Client: The target is a CesT family type III secretion system chaperone from a Parachlamydiaceae bacterium: MVTDYFGTLLQELGKILEIPDLHSDRNNSCQITLKNGLVFQLEFDRSGAFIVLGADLGVVPPGKYRENLFREALKANDMPYPTHGILAYSKKSDRLVIFEKLRSHELTGEAIAAEIIPFSEKAIIWKEALERSDIPIINQALNFQRSSGMFGLRP

The starting design is a 64-residue minibinder: MSDEYVDMFFSEEDSSLPKQFEEKVEELSLEDGGTYTIRLESDGREVEVTFFVFKGEPFIIKIR

This is the structural model for those sequences.
């Protein structure tokens, strides 16, 4: 029987994702491996205010590529429209990660599952780009004004 | 944009920003899942670095 908030949330999420026996560890964390191979974790932060999605994208090789990759990651974080996942770099370990903080008091297993989809798609794009020493293209918003108003603000 | 600060922070030459970052981070009581902003200085200019703590490690998400 699950009696705490995070445990209940993981049980709901497990039903949706069809992953049995999702439960938290000693650190209020749960590691999940998706069918596409992405490994990420959910963590209930100590304040109780957030559920954090996090995925390790890998080690960034040194040199000009690292500077360019991080510059583009920061640009991706600064886009004027909602993005699914924040890219982050550790100077200490030279690793790139992607994370998302979700407010816990508004959160259901269904809402987490819905966020996991675009989060994992972005994570895979950047993970594969890093593996190939490539940089994803992130400026799709600029093409919006060249379109003839398709998908624009319509009532 | 903060392209200039990104270059200075990740330069292959020694600069004061990475060391300042490490020193200021060590002065903080960090919690996993927390987001923090600290101020550093380069050439008399203030550089603001925002980072997220994941598995006990700070990960930079913004420099300006």
């Amino acid at each position: 029987m699950v009696t705490d908030y995070f445990g209940t949330l993981l049980q709901e999420l497990g039903k949706i994702l069809e992953i049995p026996d999702l439960h938290s560890d000693r650190n209020n964390s749960c590691q999940i491996t998706l069918k596409n191979g992405l490994v990420f974790q959910l963590e209930f932060d100590r304040s109780g205010a957030f559920i954090v999605l996090g995925a390790d994208l890998g080690v960034v090789p040194p040199g000009k590529y690292r500077e360019n990759l991080f510059r583009e990651a920061l640009k991706a974080n600064d886009m004027p429209y909602p993005t699914h996942g924040i890219l982050a770099y550790s100077k200490k370990s030279d690793r790139l990660v992607i994370f998302e903080k979700l407010r816990s008091h508004e959160l259901t297993g269904e809402a987490i599952a819905a966020e996991i989809i675009p989060f994992s798609e972005k994570a895979i794009i950047w993970k594969e780009a890093l593996e190939r020493s490539d940089i994803p293209i992130i400026n799709q918003a600029l093409n919006f004004q060249r379109s003839s108003g398709m998908f624009g603000l319509r009532p | 944009m903060s392209d200039e600060y990104v270059d200075m922070f990740f330069s292959e030459e020694d600069s004061s920003l990475p060391k300042q970052f490490e020193e200021k981070v060590e002065e903080l009581s960090l919690e996993d899942g927390g987001t923090y902003t600290i101020r550093l200085e380069s050439d008399g200019r203030e550089v603001e670095v925002t980072f997220f703590v994941f598995k006990g490690e700070p990960f930079i998400i913004k420099i300006r």

How does it sit?

Consultant: All structures and binding outcomes here are computed, not measured. The binder's third strand pairs with the target's backbone at Tyr89, and its other strands reach across the target's sheet. Its first helix lies against the target helix bearing Phe70 and Arg71.

Client: What does asparagine in place of the binder's Gly33 do?

Consultant: Gly33, in the first strand, hydrogen-bonds through its backbone to target Lys101. The mutation is predicted to be neutral and is not kept. Asn33 bonds to target Asp45 instead, perhaps an even trade.

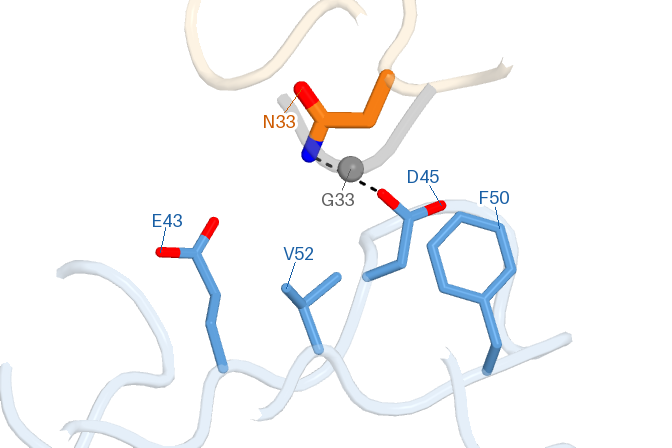
Asparagine (orange) in place of binder Gly33 (gray), with target Glu43, Asp45 and Val52 (blue). Only one of the repeated predictions is pictured each time, with dashes for its possible hydrogen bonds; only those that persist from model to model count as bonds in the text.

Client: And phenylalanine in place of Glu57?

Consultant: This third-strand glutamate hydrogen-bonds to target Ser90 and Ser93 and rests against Lys92. The mutant is predicted to bind more weakly. The ring retains only the Lys92 contact, so losing the serine bonds is the likely cost.

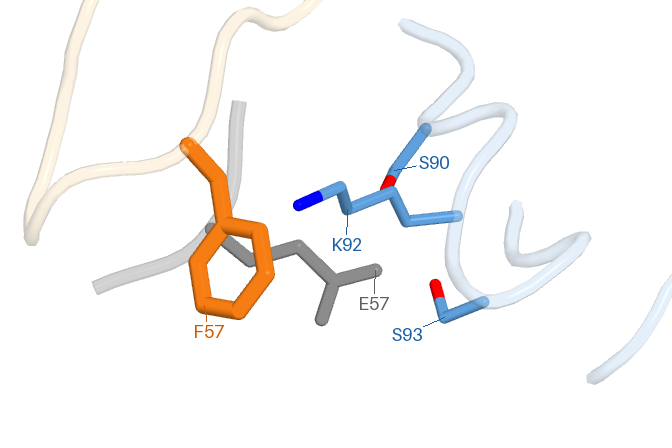
Phenylalanine in place of Glu57, with target Ser90, Lys92 and Ser93.

Client: What about valine in place of Glu12, tyrosine in place of Lys55 and alanine in place of Glu57?

Consultant: From the binder's loops, Glu12 grazes target Gly63 and Glu67, and Lys55 grazes target Gln41; Glu57 holds the serines. Predicted affinity is far lower. Tyr55 bonds to Gln41 and Val12 stays peripheral, but Ala57 has no lasting contact. The missing serine bonds plausibly contribute, though no mutation is isolated.

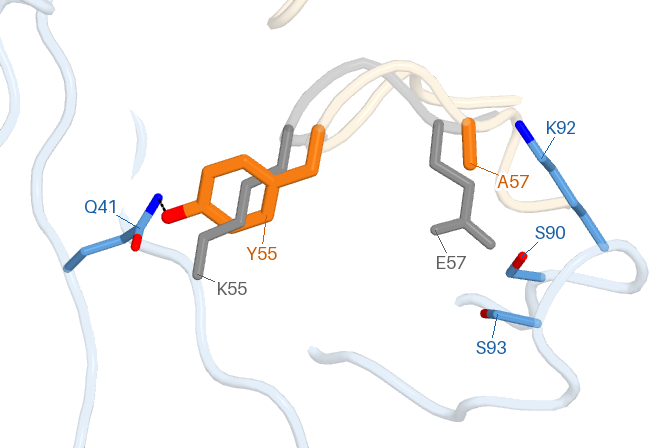
Alanine in place of Glu57 and tyrosine in place of Lys55, with target Gln41, Ser90 and Ser93.

Client: How does leucine in place of Phe54 fare?

Consultant: Phe54, in the binder's second strand, leans on target Gln41. Predicted affinity is about the same, and the parent sequence stays. Leu54 only brushes target Glu43, suggesting that the ring adds little here.

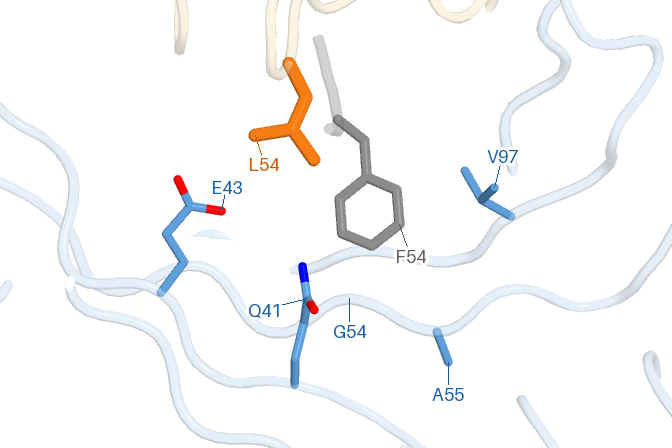
Leucine in place of Phe54, with target Gln41, Glu43 and Val97.

Client: And isoleucine in place of Phe54, proline in place of Glu57 and leucine in place of Ile61?

Consultant: Phe54 meets target Gln41, and Glu57 the serines. Third-strand Ile61 lies against target Ile86, Ala88 and Phe99, with its backbone bonded to Asn77. The combination is predicted to destabilize the complex greatly. No reliable arrangement emerges, so contacts cannot explain it, although proline cannot make glutamate's hydrogen bonds and may distort the strand.

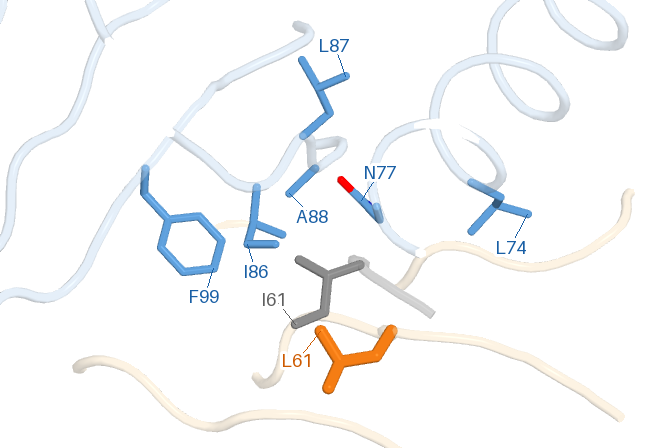
Leucine in place of Ile61, with target Asn77, Ile86, Ala88 and Phe99.

Client: What happens with leucine in place of Phe52?

Consultant: This second-strand ring sits against target Phe99. The mutation is predicted to weaken binding. Leu52 still reaches Phe99, but a smaller, nonaromatic side chain probably covers it less well.

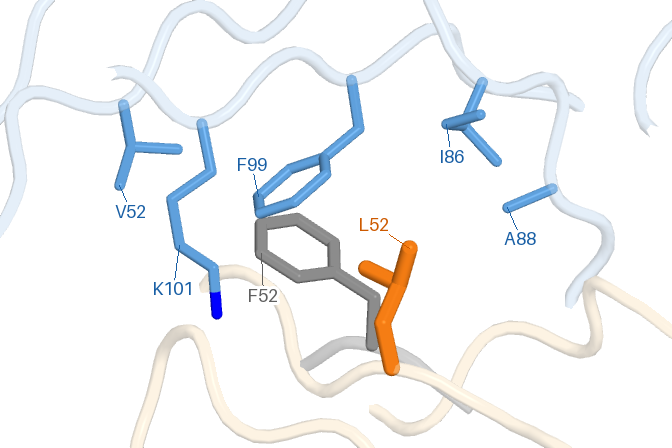
Leucine in place of Phe52, with target Val52, Phe99 and Lys101.

Client: And proline in place of Asp3?

Consultant: Asp3, early in the binder's first helix, forms a salt bridge with target Arg71. The change is predicted to be neutral and is not adopted. Pro3 hardly reaches Arg71, so that bridge appears dispensable.

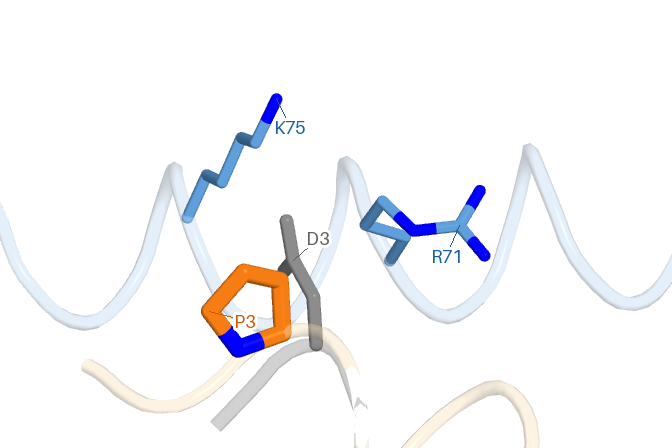
Proline in place of Asp3, with target Arg71 and Lys75.

Client: What of valine in place of Asp3, aspartate in place of Glu57 and tyrosine in place of Ile60?

Consultant: Asp3 pairs with target Arg71, and Glu57 with the serines. Third-strand Ile60 touches target Phe70 and makes the backbone pairing with Tyr89. This mutant is predicted to bind far more weakly. Its placement is too uncertain to read contacts. Aspartate may be too short or tyrosine too bulky, but their effects cannot be separated.

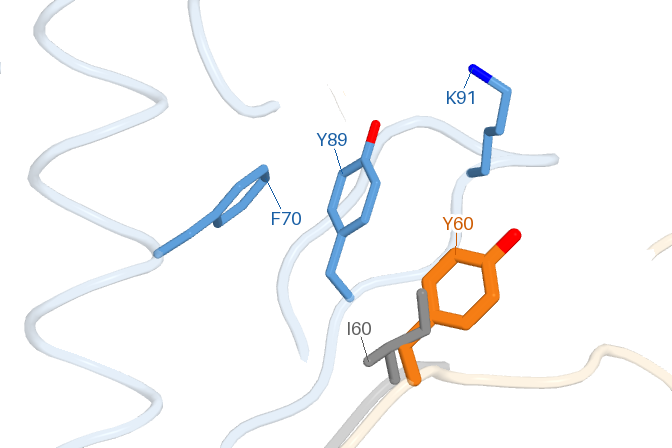
Tyrosine in place of Ile60, with target Phe70, Tyr89 and Lys91.

Client: And glutamate in place of Asp3, tyrosine in place of Phe52 and leucine in place of Ile60?

Consultant: The original residues contact target Arg71, Phe99, and Phe70 and Tyr89, respectively. Predicted affinity is essentially unchanged, so the parent sequence stands. Glu3 bridges to target Lys75, Tyr52 lies against target Phe99 and Lys101, and Leu60 preserves isoleucine's contacts. Similar chemistry at each position probably explains the tolerance.

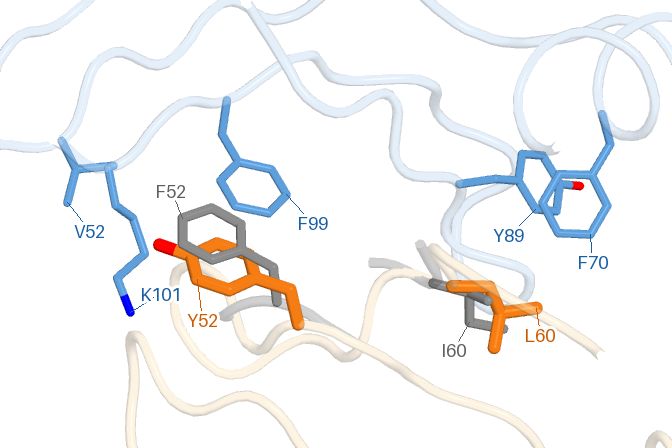
Leucine in place of Ile60 and tyrosine in place of Phe52, with target Phe70, Tyr89, Phe99 and Lys101.

Client: What does serine in place of Ile61 do?

Consultant: Ile61 covers target Ile86, Ala88 and Phe99 and bonds to Asn77. The mutation is predicted to strengthen binding and enters the parent sequence. Ser61 keeps the backbone bond but gives up the nonpolar contacts, while binder Val6 now meets target Glu67. These contacts do not readily explain the gain; a smaller residue may let the binder settle differently.

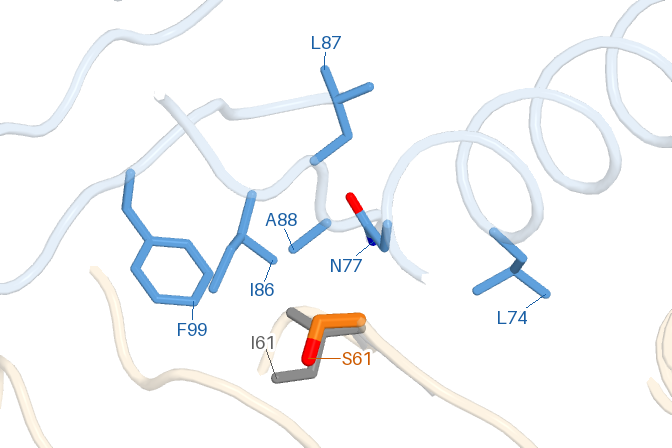
Serine in place of Ile61, with target Asn77, Ile86, Ala88 and Phe99.

Client: How about lysine in place of Met8, asparagine in place of Gly33 and glutamate in place of Gly34?

Consultant: Met8, in the first helix, has no stable target contact. Gly33 bonds to target Lys101, which Gly34 skims. Together the mutations are predicted to stabilize the complex, and all three join the parent sequence. Asn33 keeps the backbone bond, hydrogen-bonds to target Glu43 and touches Val52. Lys8 stays unengaged, and Glu34 sits near the like-charged target Asp45. Asparagine's contacts may help, but alone it is predicted to be neutral in the starting design, so the credit stays with the group.

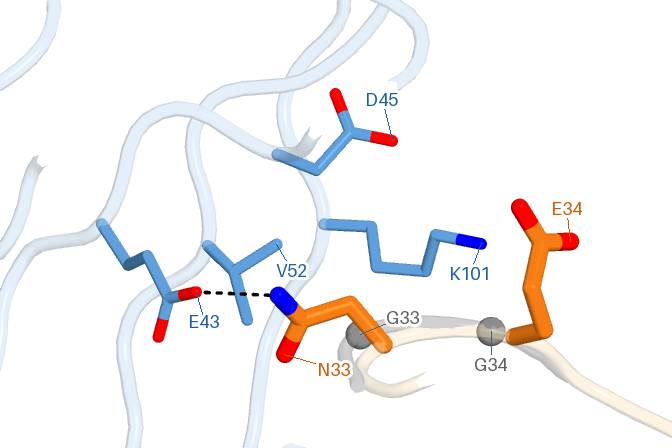
Asparagine in place of Gly33 and glutamate in place of Gly34, with target Glu43, Asp45, Val52 and Lys101.

Client: And glutamate in place of Phe9, phenylalanine in place of Glu22 and asparagine in place of Phe59?

Consultant: First-helix Phe9 grazes target Lys91, and second-helix Glu22 has no regular partner. Third-strand Phe59 spreads over target Ala88, Tyr89, Ser90, Arg95 and Val97. The set is predicted to be deleterious. Asn59 loses Tyr89 and Arg95, Glu9 is unengaged, Phe22 meets target Lys91 and Lys92, and the first helix's contacts shift. Losing the broad coverage of Phe59 is a plausible but unproven cause.

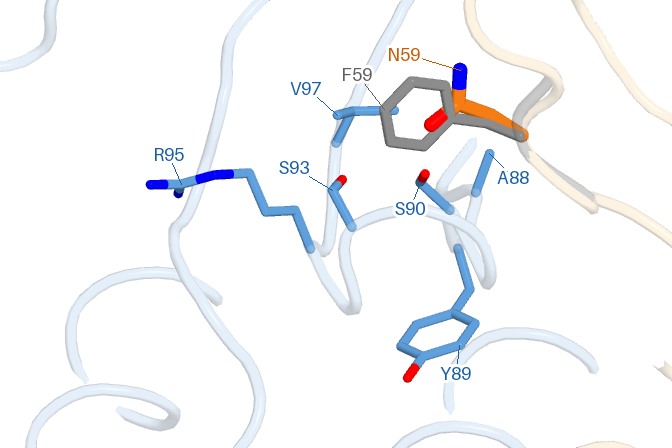
Asparagine in place of Phe59, with target Ala88, Tyr89, Ser90, Arg95 and Val97.

Client: What about arginine in place of Lys55?

Consultant: In the current parent sequence, this loop lysine hydrogen-bonds to target Gln41. The mutant is predicted to bind about as tightly, and lysine stays. Arginine makes the same bond with the same charge, which likely accounts for the tie.

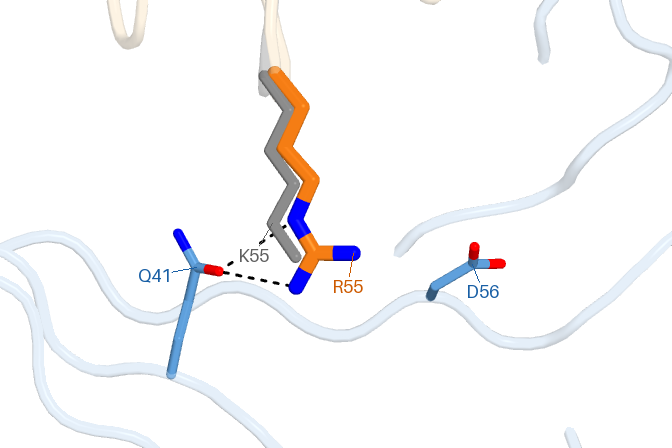
Arginine in place of Lys55, with target Gln41 and Asp56.

Client: And asparagine in place of Phe9, valine in place of Thr35 and glycine in place of Phe52?

Consultant: Phe9 and first-strand Thr35 lightly touch target Lys91 and Lys101, respectively, while Phe52 rests on target Phe99 and Lys101. Predicted affinity is much lower. There is no dependable structure to interpret. Removing the ring could cost packing and strand stability, consistent with the leucine result at 52, but the other mutations may contribute.

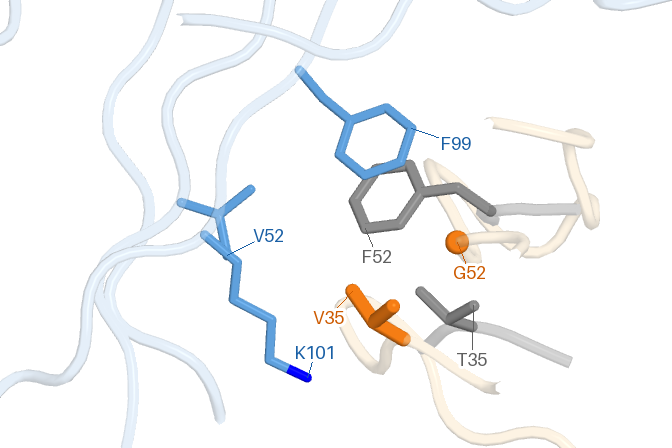
Glycine in place of Phe52 and valine in place of Thr35, with target Val52, Phe99 and Lys101.

Client: What comes of leucine in place of Phe10, phenylalanine in place of Leu17 and isoleucine in place of Ser61?

Consultant: First-helix Phe10 nestles among target Arg66, Glu67, Phe70 and Tyr89. Second-helix Leu17 has no persistent contact, and Ser61 bonds to target Asn77. The combination is predicted to be neutral and is not carried forward. Leu10 keeps its predecessor's partners and adds target Lys91, Phe17 stays unengaged, and Ile61 regains its nonpolar contacts. Serine's advantage may depend on context, or the other mutations may offset its loss.

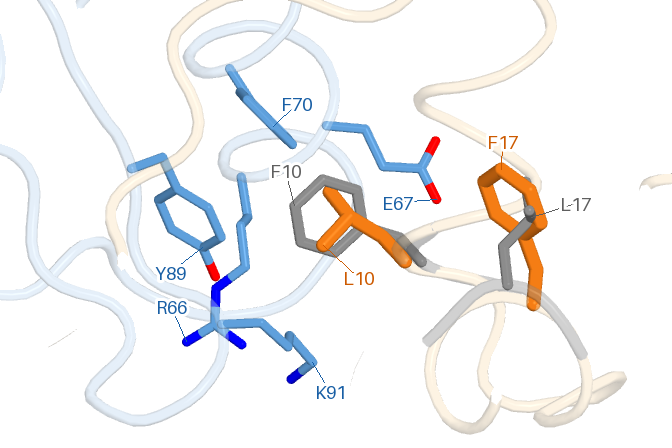
Leucine in place of Phe10 and phenylalanine in place of Leu17, with target Arg66, Glu67, Phe70 and Tyr89.

Client: And phenylalanine in place of Asn33, arginine in place of Lys55 and isoleucine in place of Ser61?

Consultant: Asn33 engages target Glu43, Val52 and Lys101; Lys55 and Ser61 bond to target Gln41 and Asn77, respectively. These mutations are predicted to weaken binding. Phe33 lies against target Glu43, Asp45 and Val52 without the Glu43 hydrogen bond. Arg55 adds a salt bridge to Glu43 and Ile61 repacks, but binder Phe54 leaves target Gly54 and Val97. A nonpolar ring beside acidic groups may be costly, as may the return of isoleucine.

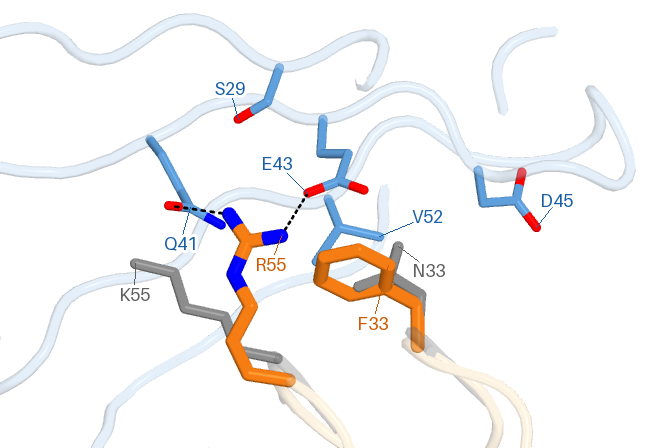
Phenylalanine in place of Asn33 and arginine in place of Lys55, with target Gln41, Glu43, Asp45 and Val52.

Client: What about arginine in place of Asp7, glutamine in place of Glu22 and tyrosine in place of Ile60?

Consultant: First-helix Asp7 forms a salt bridge with target Arg71, near the like-charged Glu67. Glu22 is unengaged, and Ile60 meets target Phe70 and Tyr89. Predicted affinity is lower. Arg7 only skims Glu67 and Arg71, Gln22 remains free, and Tyr60 keeps the backbone pairing while touching both target rings. The lost bridge may matter, as may tyrosine's bulk, but neither is isolated.

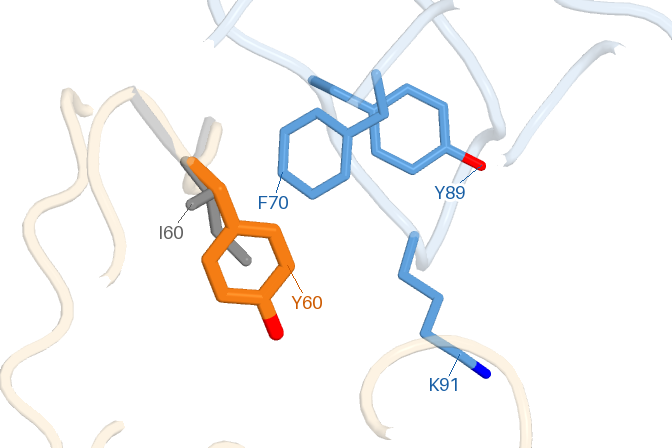
Tyrosine in place of Ile60, with target Phe70, Tyr89 and Lys91.

Client: Which design is best overall?

Consultant: It carries lysine in place of Met8, asparagine in place of Gly33, glutamate in place of Gly34 and serine in place of Ile61. It is predicted to bind far more tightly than the starting design, with a confidently modelled interface: MSDEYVDKFFSEEDSSLPKQFEEKVEELSLEDNETYTIRLESDGREVEVTFFVFKGEPFISKIR

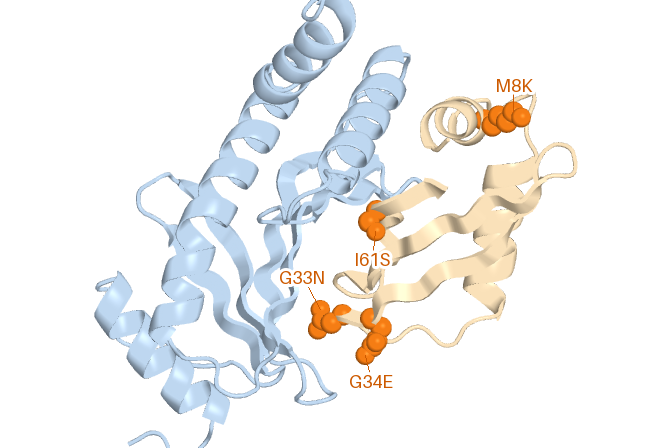
The final complex, with the target pale blue, the binder pale orange and side chains that differ from the start as orange spheres.

Client: What does this target want from a binder?

Consultant: The predictions favor a strand paired with target Tyr89, with glutamate at binder position 57 to bond to target Ser90 and Ser93, and an aromatic ring at 52 against target Phe99. Single mutations support both side chains. They also favor serine at 61, though that advantage may depend on context.

Combined mutations more tentatively favor phenylalanine at binder position 59 across the target's sheet, isoleucine or leucine at 60 and phenylalanine or leucine at 10 against target Phe70, aspartate at 7 facing target Arg71, and asparagine at 33 accompanied by binder Lys8 and Glu34. Binder positions 3, 54 and 55 tolerate some change.

The predictions argue against removing the hydrogen bonds at 57 or shrinking the ring at 52 and, less certainly, against a small polar residue at 59, a positive charge at 7 and bulky aromatics at 33 or 60.